The surface covered by this nanobody lay across several β-strands and adjoining loops of an SHSP (small heat shock protein) domain-containing protein from the PVC group. It offered hydrophobic side chains for packing, exposed backbone for hydrogen bonding and a few charged groups.

Target sequence: MSEEKFLVPVAVLSEKPDAYELKVELPGIGKDEAELHVEGKTLTLKTHSKYQNPAGFRPVATEFERANYAMSADLPELADLTTLSAKLANGILTVEVKKRPETQAKKIDIQ

Starting nanobody: QVQLQESGGGLVQAGGSLRLSCAASGSTISTYDMGWYRQAPGKEREFVATISSGGFTLYADSVKGRFTISRDNAKNTVYLQMNSLKPEDTAVYYCAVSRGLRTTPTGPDAYWGQGTQVTVSS

This is the structural model for those sequences.
């Protein structure tokens, strides 16, 4: 049995002074149809659209406009994973993560 | 103007590994986002992996866990480590740089290499 086919979504990363923002185009995907998981520093997106390509159609075979999407991202060292947030609106998943303050070596006084 | 040259392709047995390199010249790449794309005969060029100037990496689901993208800004080079290769990975692999980390094979201000052939035999 063949596995489900996933498309790679169009995605663009923007870096803000205090955050990273990843915008992912997920046309036709409702928020209850997208799963976003973090494990370690890896962010994984998969969708499970309730709208399926019509079974039994081999139409203009290469012109699917609705599909499921999958991608993975490894977050950079400075990303504070406890601040991850995501919003899906108008077919755009926006993921934001704040940067940790730069960790400074602290002088430890010896008593 | 950036010029890109891929290397490291070749013929390999299924389950094997290859490491692709993409050397840049004409400008430093430290502020660019870089990526690997591939095109099999008769198919559209498809996204494989990208790495941002800030260290974000994105992967196509089909290669996650098997391929690793990395960059060495001091050598002006990006790499793709490909492990557990499958016949389905057979393609010409292209390196690209752009402003903005993107999964599309085209984008504003993109510069492309000439490609390196990877052939995975069963």
């Amino acid at each position: 049995m063949s596995e489900e086919k996933f498309l790679v979504p169009v995605a663009v990363l923007s870096e803000k002074p205090d955050a990273y923002e990843l915008k992912v185009e997920l046309p036709g995907i409702g928020k209850d149809e997208a799963e976003l998981h973090v494990e370690g520093k890896t962010l994984t997106l998969k969708t499970h659209s309730k709208y399926q390509n019509p079974a039994g159609f081999r139409p203009v075979a290469t012109e699917f406009e609705r599909a499921n999407y999958a991608m993975s991202a490894d977050l950079p060292e400075l990303a504070d994973l406890t601040t991850l947030s995501a919003k899906l609106a108008n077919g755009i998943l926006t993921v934001e993560v704040k940067k940790r303050p730069e960790t400074q070596a602290k002088k430890i006084d010896i008593q | 103007q950036v010029q890109l040259q891929e290397s490291g392709g070749g013929l390999v047995q299924a389950g094997g590994s290859l490491r692709l390199s993409c050397a840049a010249s004409g400008s430093t790449i430290s502020t660019y986002d870089m990526g690997w794309y591939r095109q099999a005969p008769g198919k559209e060029r498809e996204f494989v992996a990208t790495i941002s100037s800030g260290g974000f990496t994105l992967y196509a689901d089909s290669v996650k866990g098997r391929f690793t993208i990395s960059r060495d800004n001091a050598k002006n080079t990006v790499y793709l480590q490909m492990n557990s290769l499958k016949p389905e990975d057979t393609a010409v692999y292209y390196c690209a740089v752009s402003r903005g980390l993107r999964t599309t094979p085209t984008g504003p201000d993109a510069y492309w290499g000439q490609g390196t052939q990877v052939t995975v035999s069963s």

Residues are numbered sequentially along each chain, not by an antibody scheme. All structures and effects on binding were estimates from a structure prediction model, presumably reasonable but never measured.

At the start, the binder's CDR2 paired with a target strand, T57 and Y59 forming backbone hydrogen bonds with D74 and S72. Binder F56 rested against target L13, Y20, A73, L75 and P76, and binder L58 against M71 and A73. In CDR3, L101 and T103 bonded to the backbone of target L13 and A11. Framework residues F47, D61 and K64 added further contacts. Each design was made from, and compared with, the best one so far, called the template.

## Design 1: S53Q

In silico, the S53Q variant's predicted affinity improved over the starting design. Serine at this CDR2 position had no steady contact, whereas the longer glutamine just reached target E15. Binder L58 also gained packing against target L22, which may have mattered more. Q53 was carried forward.

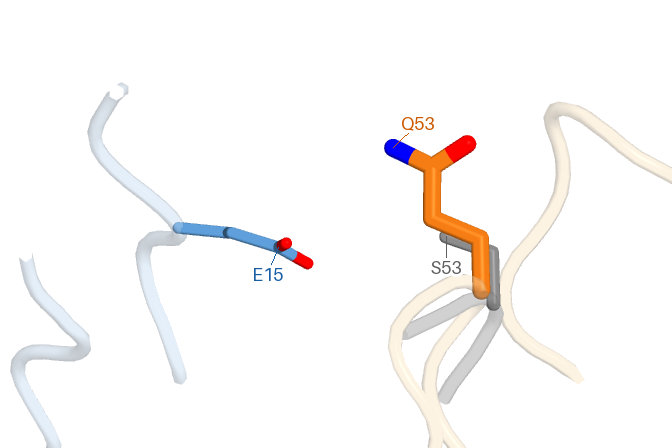
S53Q beside target E15, with the old side chain in gray, the new one in orange and target residues in blue. In every panel, a dashed line is a polar contact in that particular model; some don't hold up in repeat predictions, and the text doesn't count them.

## Design 2: G54R

Our model suggested that G54R, in CDR2, hindered recognition of the target. Glycine had grazed target E15, Y20 and P76. Arginine packed against E15 and formed a salt bridge with it, while binder T57 gained a hydrogen bond to target D74. These gains did not explain the decline, though desolvating and ordering an arginine can cost more than an exposed ion pair repays. The template kept G54.

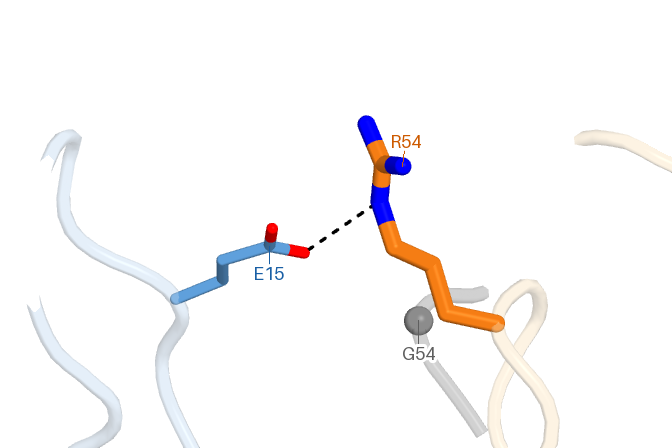
G54R with target E15.

## Design 3: S52G and T57F

Together, the CDR2 substitutions S52G and T57F made predicted binding weaker. Glycine gave up the serine's light touch on target L13. Phenylalanine kept the backbone bond to target D74 and packed against that residue, but binder L58 lost target L22. Neither substitution could be blamed alone, and neither was kept.

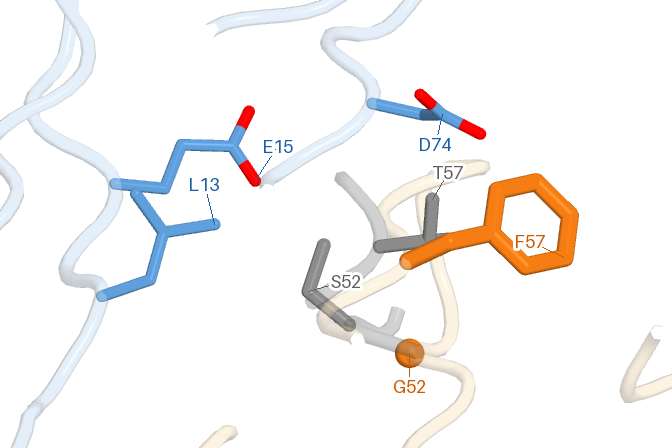
S52G and T57F with target L13, E15 and D74.

## Design 4: F56S and T103R

F56S in CDR2 with T103R in CDR3 was predicted to make the nanobody a far looser binder. The variant could not be placed reliably, so its contacts were unknown. The substitutions removed both an aromatic ring that touched five target residues and a threonine that bonded to the backbone of target P9 and A11. Either loss might have sufficed, and the template stood.

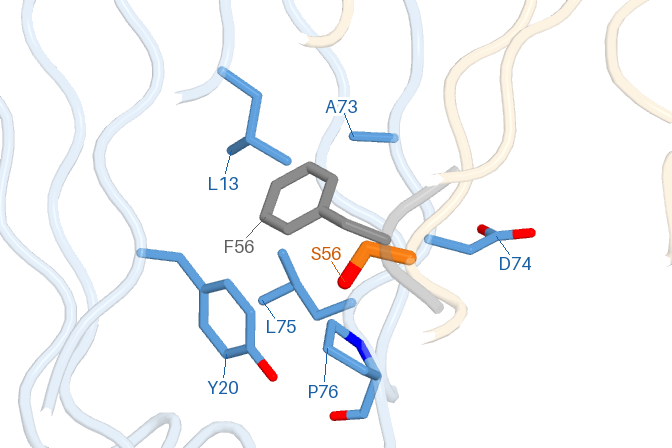
F56S laid onto the template's pose, among target L13, Y20, A73, L75 and P76.

## Design 5: Q53Y and F56I

With Q53Y and F56I in CDR2, computed affinity declined relative to the template. Tyrosine, like glutamine, only brushed target E15. Isoleucine retained target L13, Y20 and P76 but lost A73 and L75. A smaller, branched side chain plausibly covered this patch less well than a ring, although its effect was not isolated. Both substitutions were dropped.

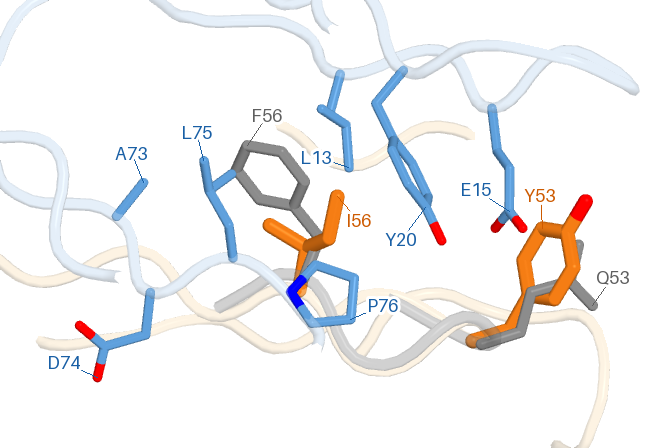
Q53Y and F56I with target L13, E15, Y20, A73, L75 and P76.

## Design 6: S52F

The model indicated that S52F impaired recognition. Phenylalanine turned a marginal CDR2 contact with target L13 into real packing, but binder L101 lost both its packing and its backbone bond to that same residue, and binder L58 lost target L22. The ring apparently competed with CDR3 for one site. S52 stayed.

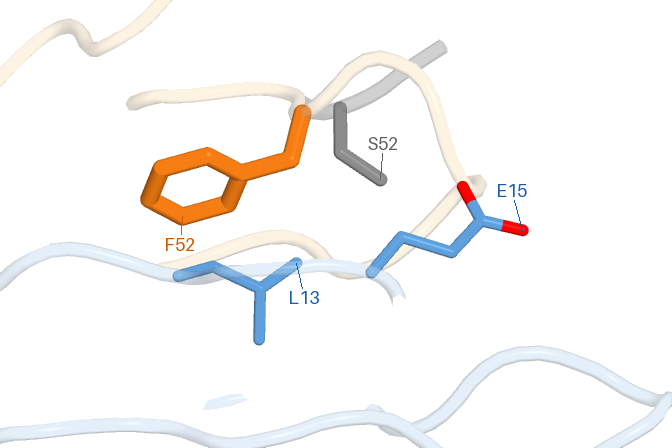
S52F near target L13 and E15.

## Design 7: T103D

T103D made predicted binding much weaker, and no dependable pose emerged. In CDR3, threonine had packed against target V8 while hydrogen bonding to the backbone of P9 and A11. Aspartate lacks both the methyl group and the hydroxyl donor, and its charge was probably costly on this nonpolar stretch. The template kept T103.

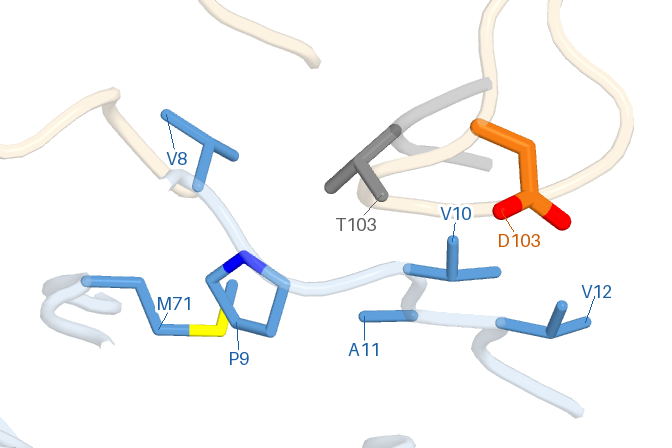
T103D laid onto the template's pose, beside target V8, P9, V10 and A11.

## Design 8: G55L

By the model's estimate, G55L likely made the nanobody a tighter binder. Leucine at this CDR2 position only skimmed target D74 and P76, as glycine had, so the contacts left the gain unexplained. Replacing glycine may have limited the loop's flexibility. L55 joined the template.

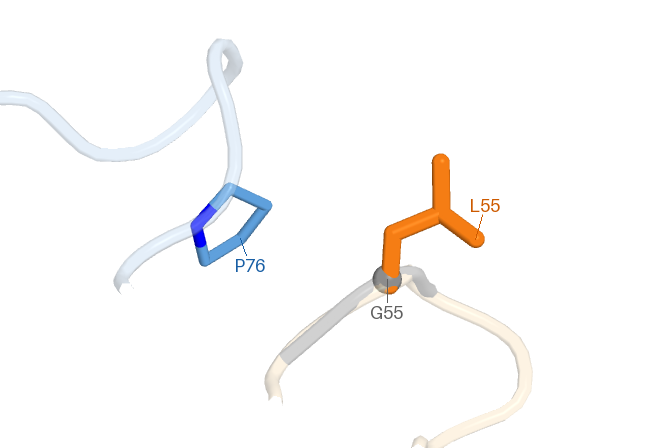
G55L near target P76.

## Design 9: L58P

In silico, the L58P variant's predicted affinity fell far below the template's. Leucine had joined CDR2 to target L22, M71 and A73, whereas the variant had no trustworthy placement. Proline has less reach and constrains the backbone, which could have disturbed the strand pairing on either side. It was not retained.

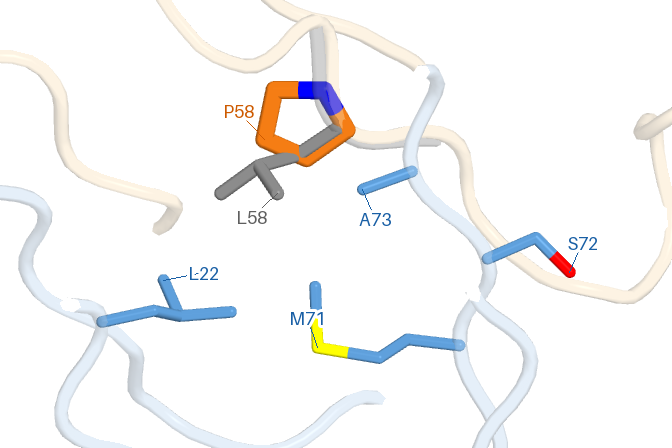
L58P with target L22, M71, S72 and A73.

## Design 10: Y59F

Our model suggested that Y59F enhanced recognition. This CDR2 residue kept its backbone bond to target S72 and now packed against S72, A73 and D74. Binder K64 exchanged its S72 packing and D74 salt bridge for a hydrogen bond to target T44. Removing the hydroxyl seemingly let the ring settle against the strand, outweighing the lost ion pair. F59 was carried forward.

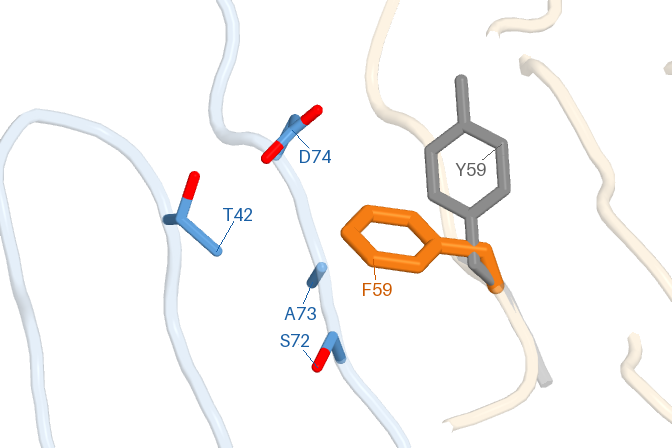
Y59F with target T42, S72, A73 and D74.

## Design 11: L55G and T103I

L55G in CDR2 and T103I in CDR3 together made modelled binding far weaker, leaving the pose uncertain. The first reversed an earlier gain, and the second kept threonine's branching but removed its hydroxyl. Since earlier templates had docked with G55, suspicion fell on the lost hydroxyl, though the pair could not prove it. The template was unchanged.

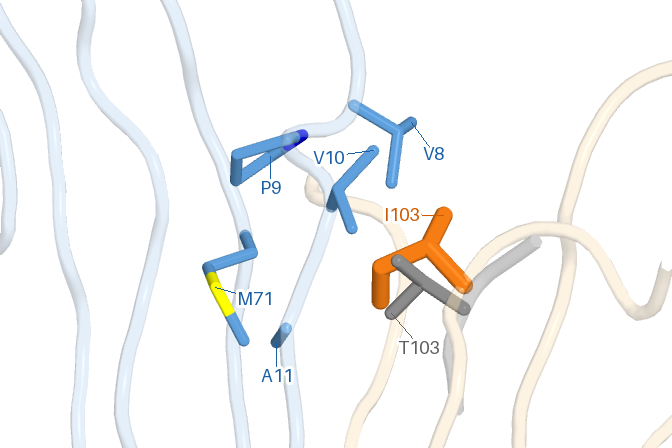
T103I with target V8, P9, V10, A11 and M71.

## Design 12: L58Y

L58Y was predicted to give a much looser binder, and the model found no convincing complex. The site that target L22, M71 and A73 provided for this CDR2 leucine probably accommodated a larger, rigid ring with a polar tip poorly. L58 remained.

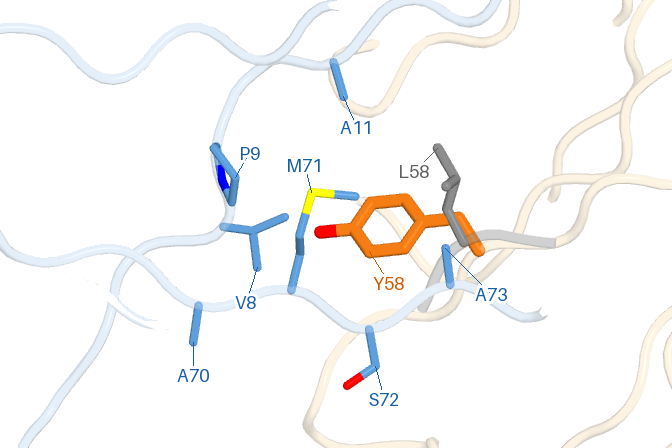
L58Y with target A11, A70, M71, S72 and A73.

## Design 13: G54S and T57I

With G54S and T57I in CDR2, computed affinity improved over the template. Serine replaced glycine's glancing contacts with a hydrogen bond to target E15. Isoleucine preserved the backbone pairing with target D74 and traded a second hydrogen bond, which threonine made in this template, for packing on that residue. Either substitution could have supplied the gain, and both were kept.

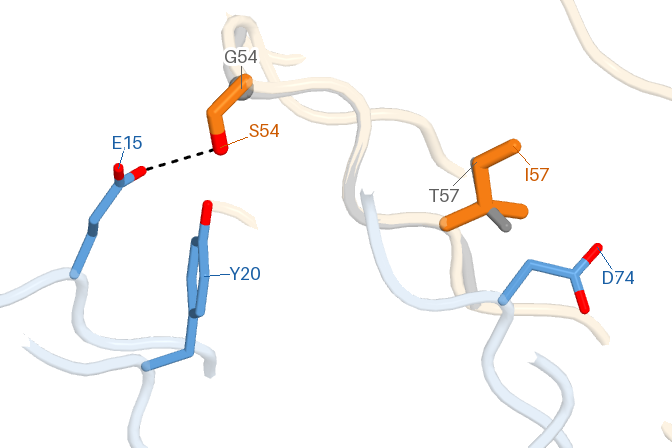
G54S and T57I with target E15, Y20 and D74.

## Design 14: T104F

The model suggested that T104F did not appreciably affect recognition. In the template this CDR3 threonine only grazed target V10, while phenylalanine packed against both V8 and V10. The added hydrophobic contact brought no evident benefit, and T104 stayed.

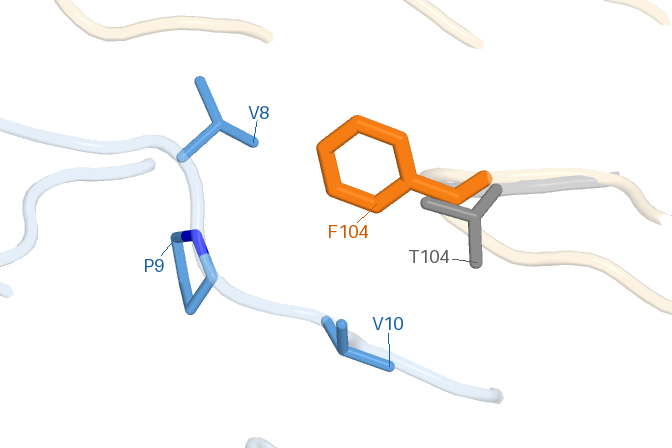
T104F beside target V8, P9 and V10.

## Design 15: L58P and F59Y

The CDR2 pair L58P and F59Y made predicted binding much weaker. Proline lost target L22 and only brushed M71, S72 and A73. Tyrosine held the backbone bond to S72 but lost the ring's packing. Binder I57 also stopped packing on target D74, although binder F56 regained A73. The result agreed with the earlier single substitutions at both positions, and the template stood.

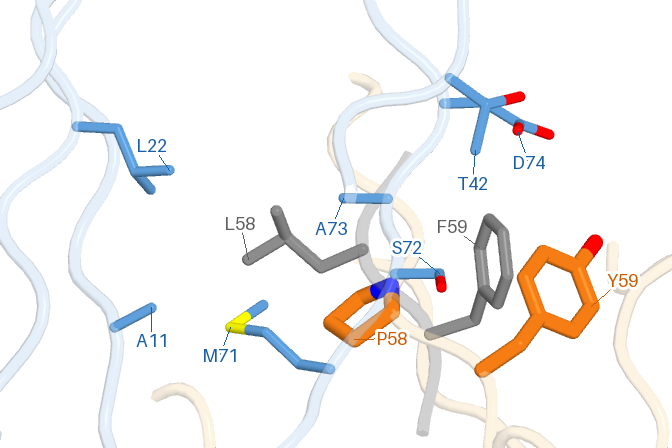
L58P and F59Y with target L22, M71, S72, A73 and D74.

## Design 16: L58H

According to the model, L58H likely made the nanobody a far looser binder. No reliable pose was available to interpret, but a polar imidazole was presumably a poor substitute for the CDR2 leucine among target L22, M71 and A73. It was discarded.

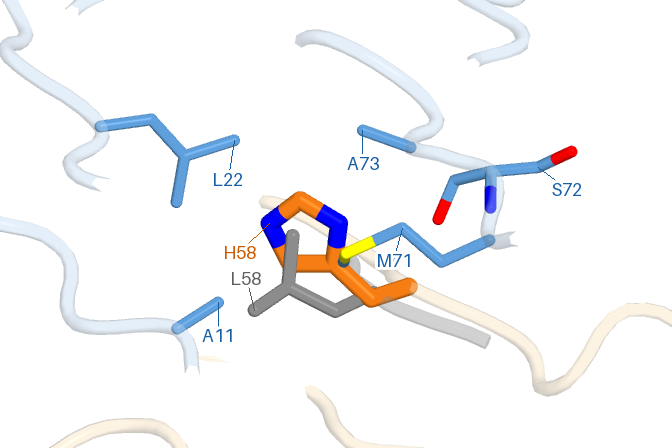
L58H laid onto the template's pose, near target A11, L22, M71 and A73.

## Design 17: I57Y

In silico, the I57Y variant's predicted affinity declined. Tyrosine kept this CDR2 position's backbone bond and packing with target D74, but binder F59 lost its packing on S72, A73 and D74, and binder K64 returned to its earlier contacts with S72 and D74. The larger side chain may have undone the arrangement gained with Y59F. I57 was retained.

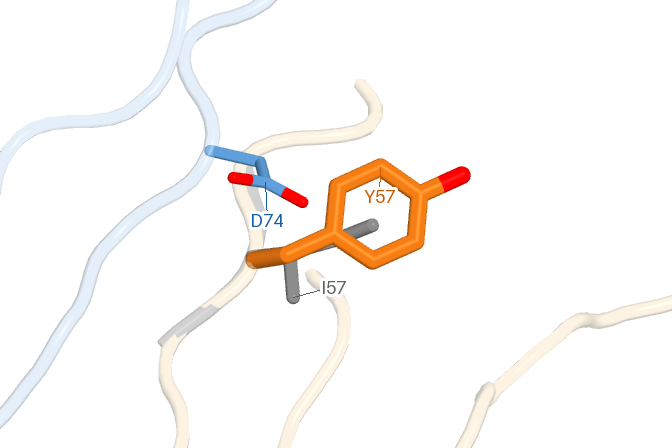
I57Y beside target D74.

## Design 18: L55M and L58W

Our model suggested that L55M with L58W, both in CDR2, greatly hindered recognition. Methionine, like leucine, only skimmed target D74 and P76. Tryptophan kept target L22, M71 and A73 and also reached A11, but binder T103 lost its backbone pairing with A11 and binder F59 lost A73. Crowding by the indole was a plausible cause, though not an isolated one. Neither substitution was kept.

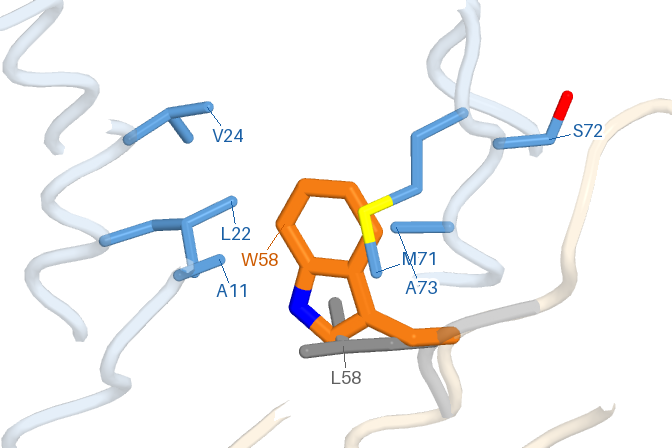
L58W with target A11, L22, V24, M71 and A73.

## The resulting interface

The best nanobody was design 13, which carried S53Q, G54S, G55L, T57I and Y59F, all in CDR2. It was predicted to bind far better than the starting design, and its interface was modelled with confidence.

Final sequence: QVQLQESGGGLVQAGGSLRLSCAASGSTISTYDMGWYRQAPGKEREFVATISQSLFILFADSVKGRFTISRDNAKNTVYLQMNSLKPEDTAVYYCAVSRGLRTTPTGPDAYWGQGTQVTVSS

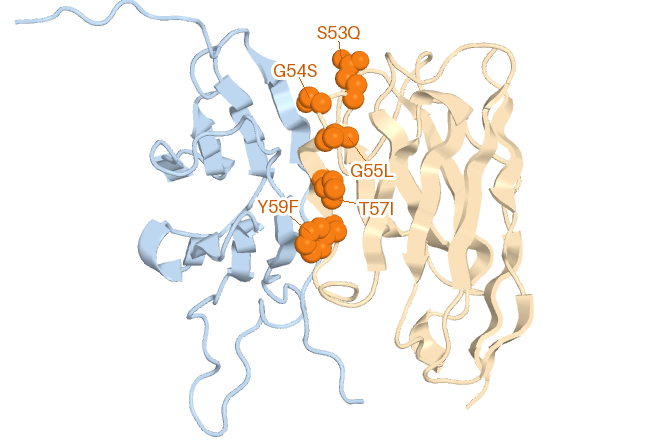
The whole final complex, with the target in pale blue, the binder in pale orange and side chains that differ from the start as orange spheres.

The predictions favored a binder that paired with two stretches of target backbone: positions 57 and 59 with target D74 and S72, and positions 101 and 103 with target L13 and A11. Among the binder's side chains, leucine at 58 suited target L22, M71 and A73, and every design with proline or an aromatic residue there fared far worse. So did every design lacking threonine at 103, which combined packing with hydrogen bonding. Phenylalanine at 56 covered target L13, Y20, L75 and P76, although it was only ever replaced alongside another substitution.

Around this core, the predictions favored phenylalanine over tyrosine at 59, glutamine at 53, leucine at 55, and serine at 54 together with isoleucine at 57. They disfavored arginine at 54, phenylalanine at 52 and tyrosine at 57. Above all, they argued against bulk that gained a local contact while costing a neighbor its packing or backbone hydrogen bond.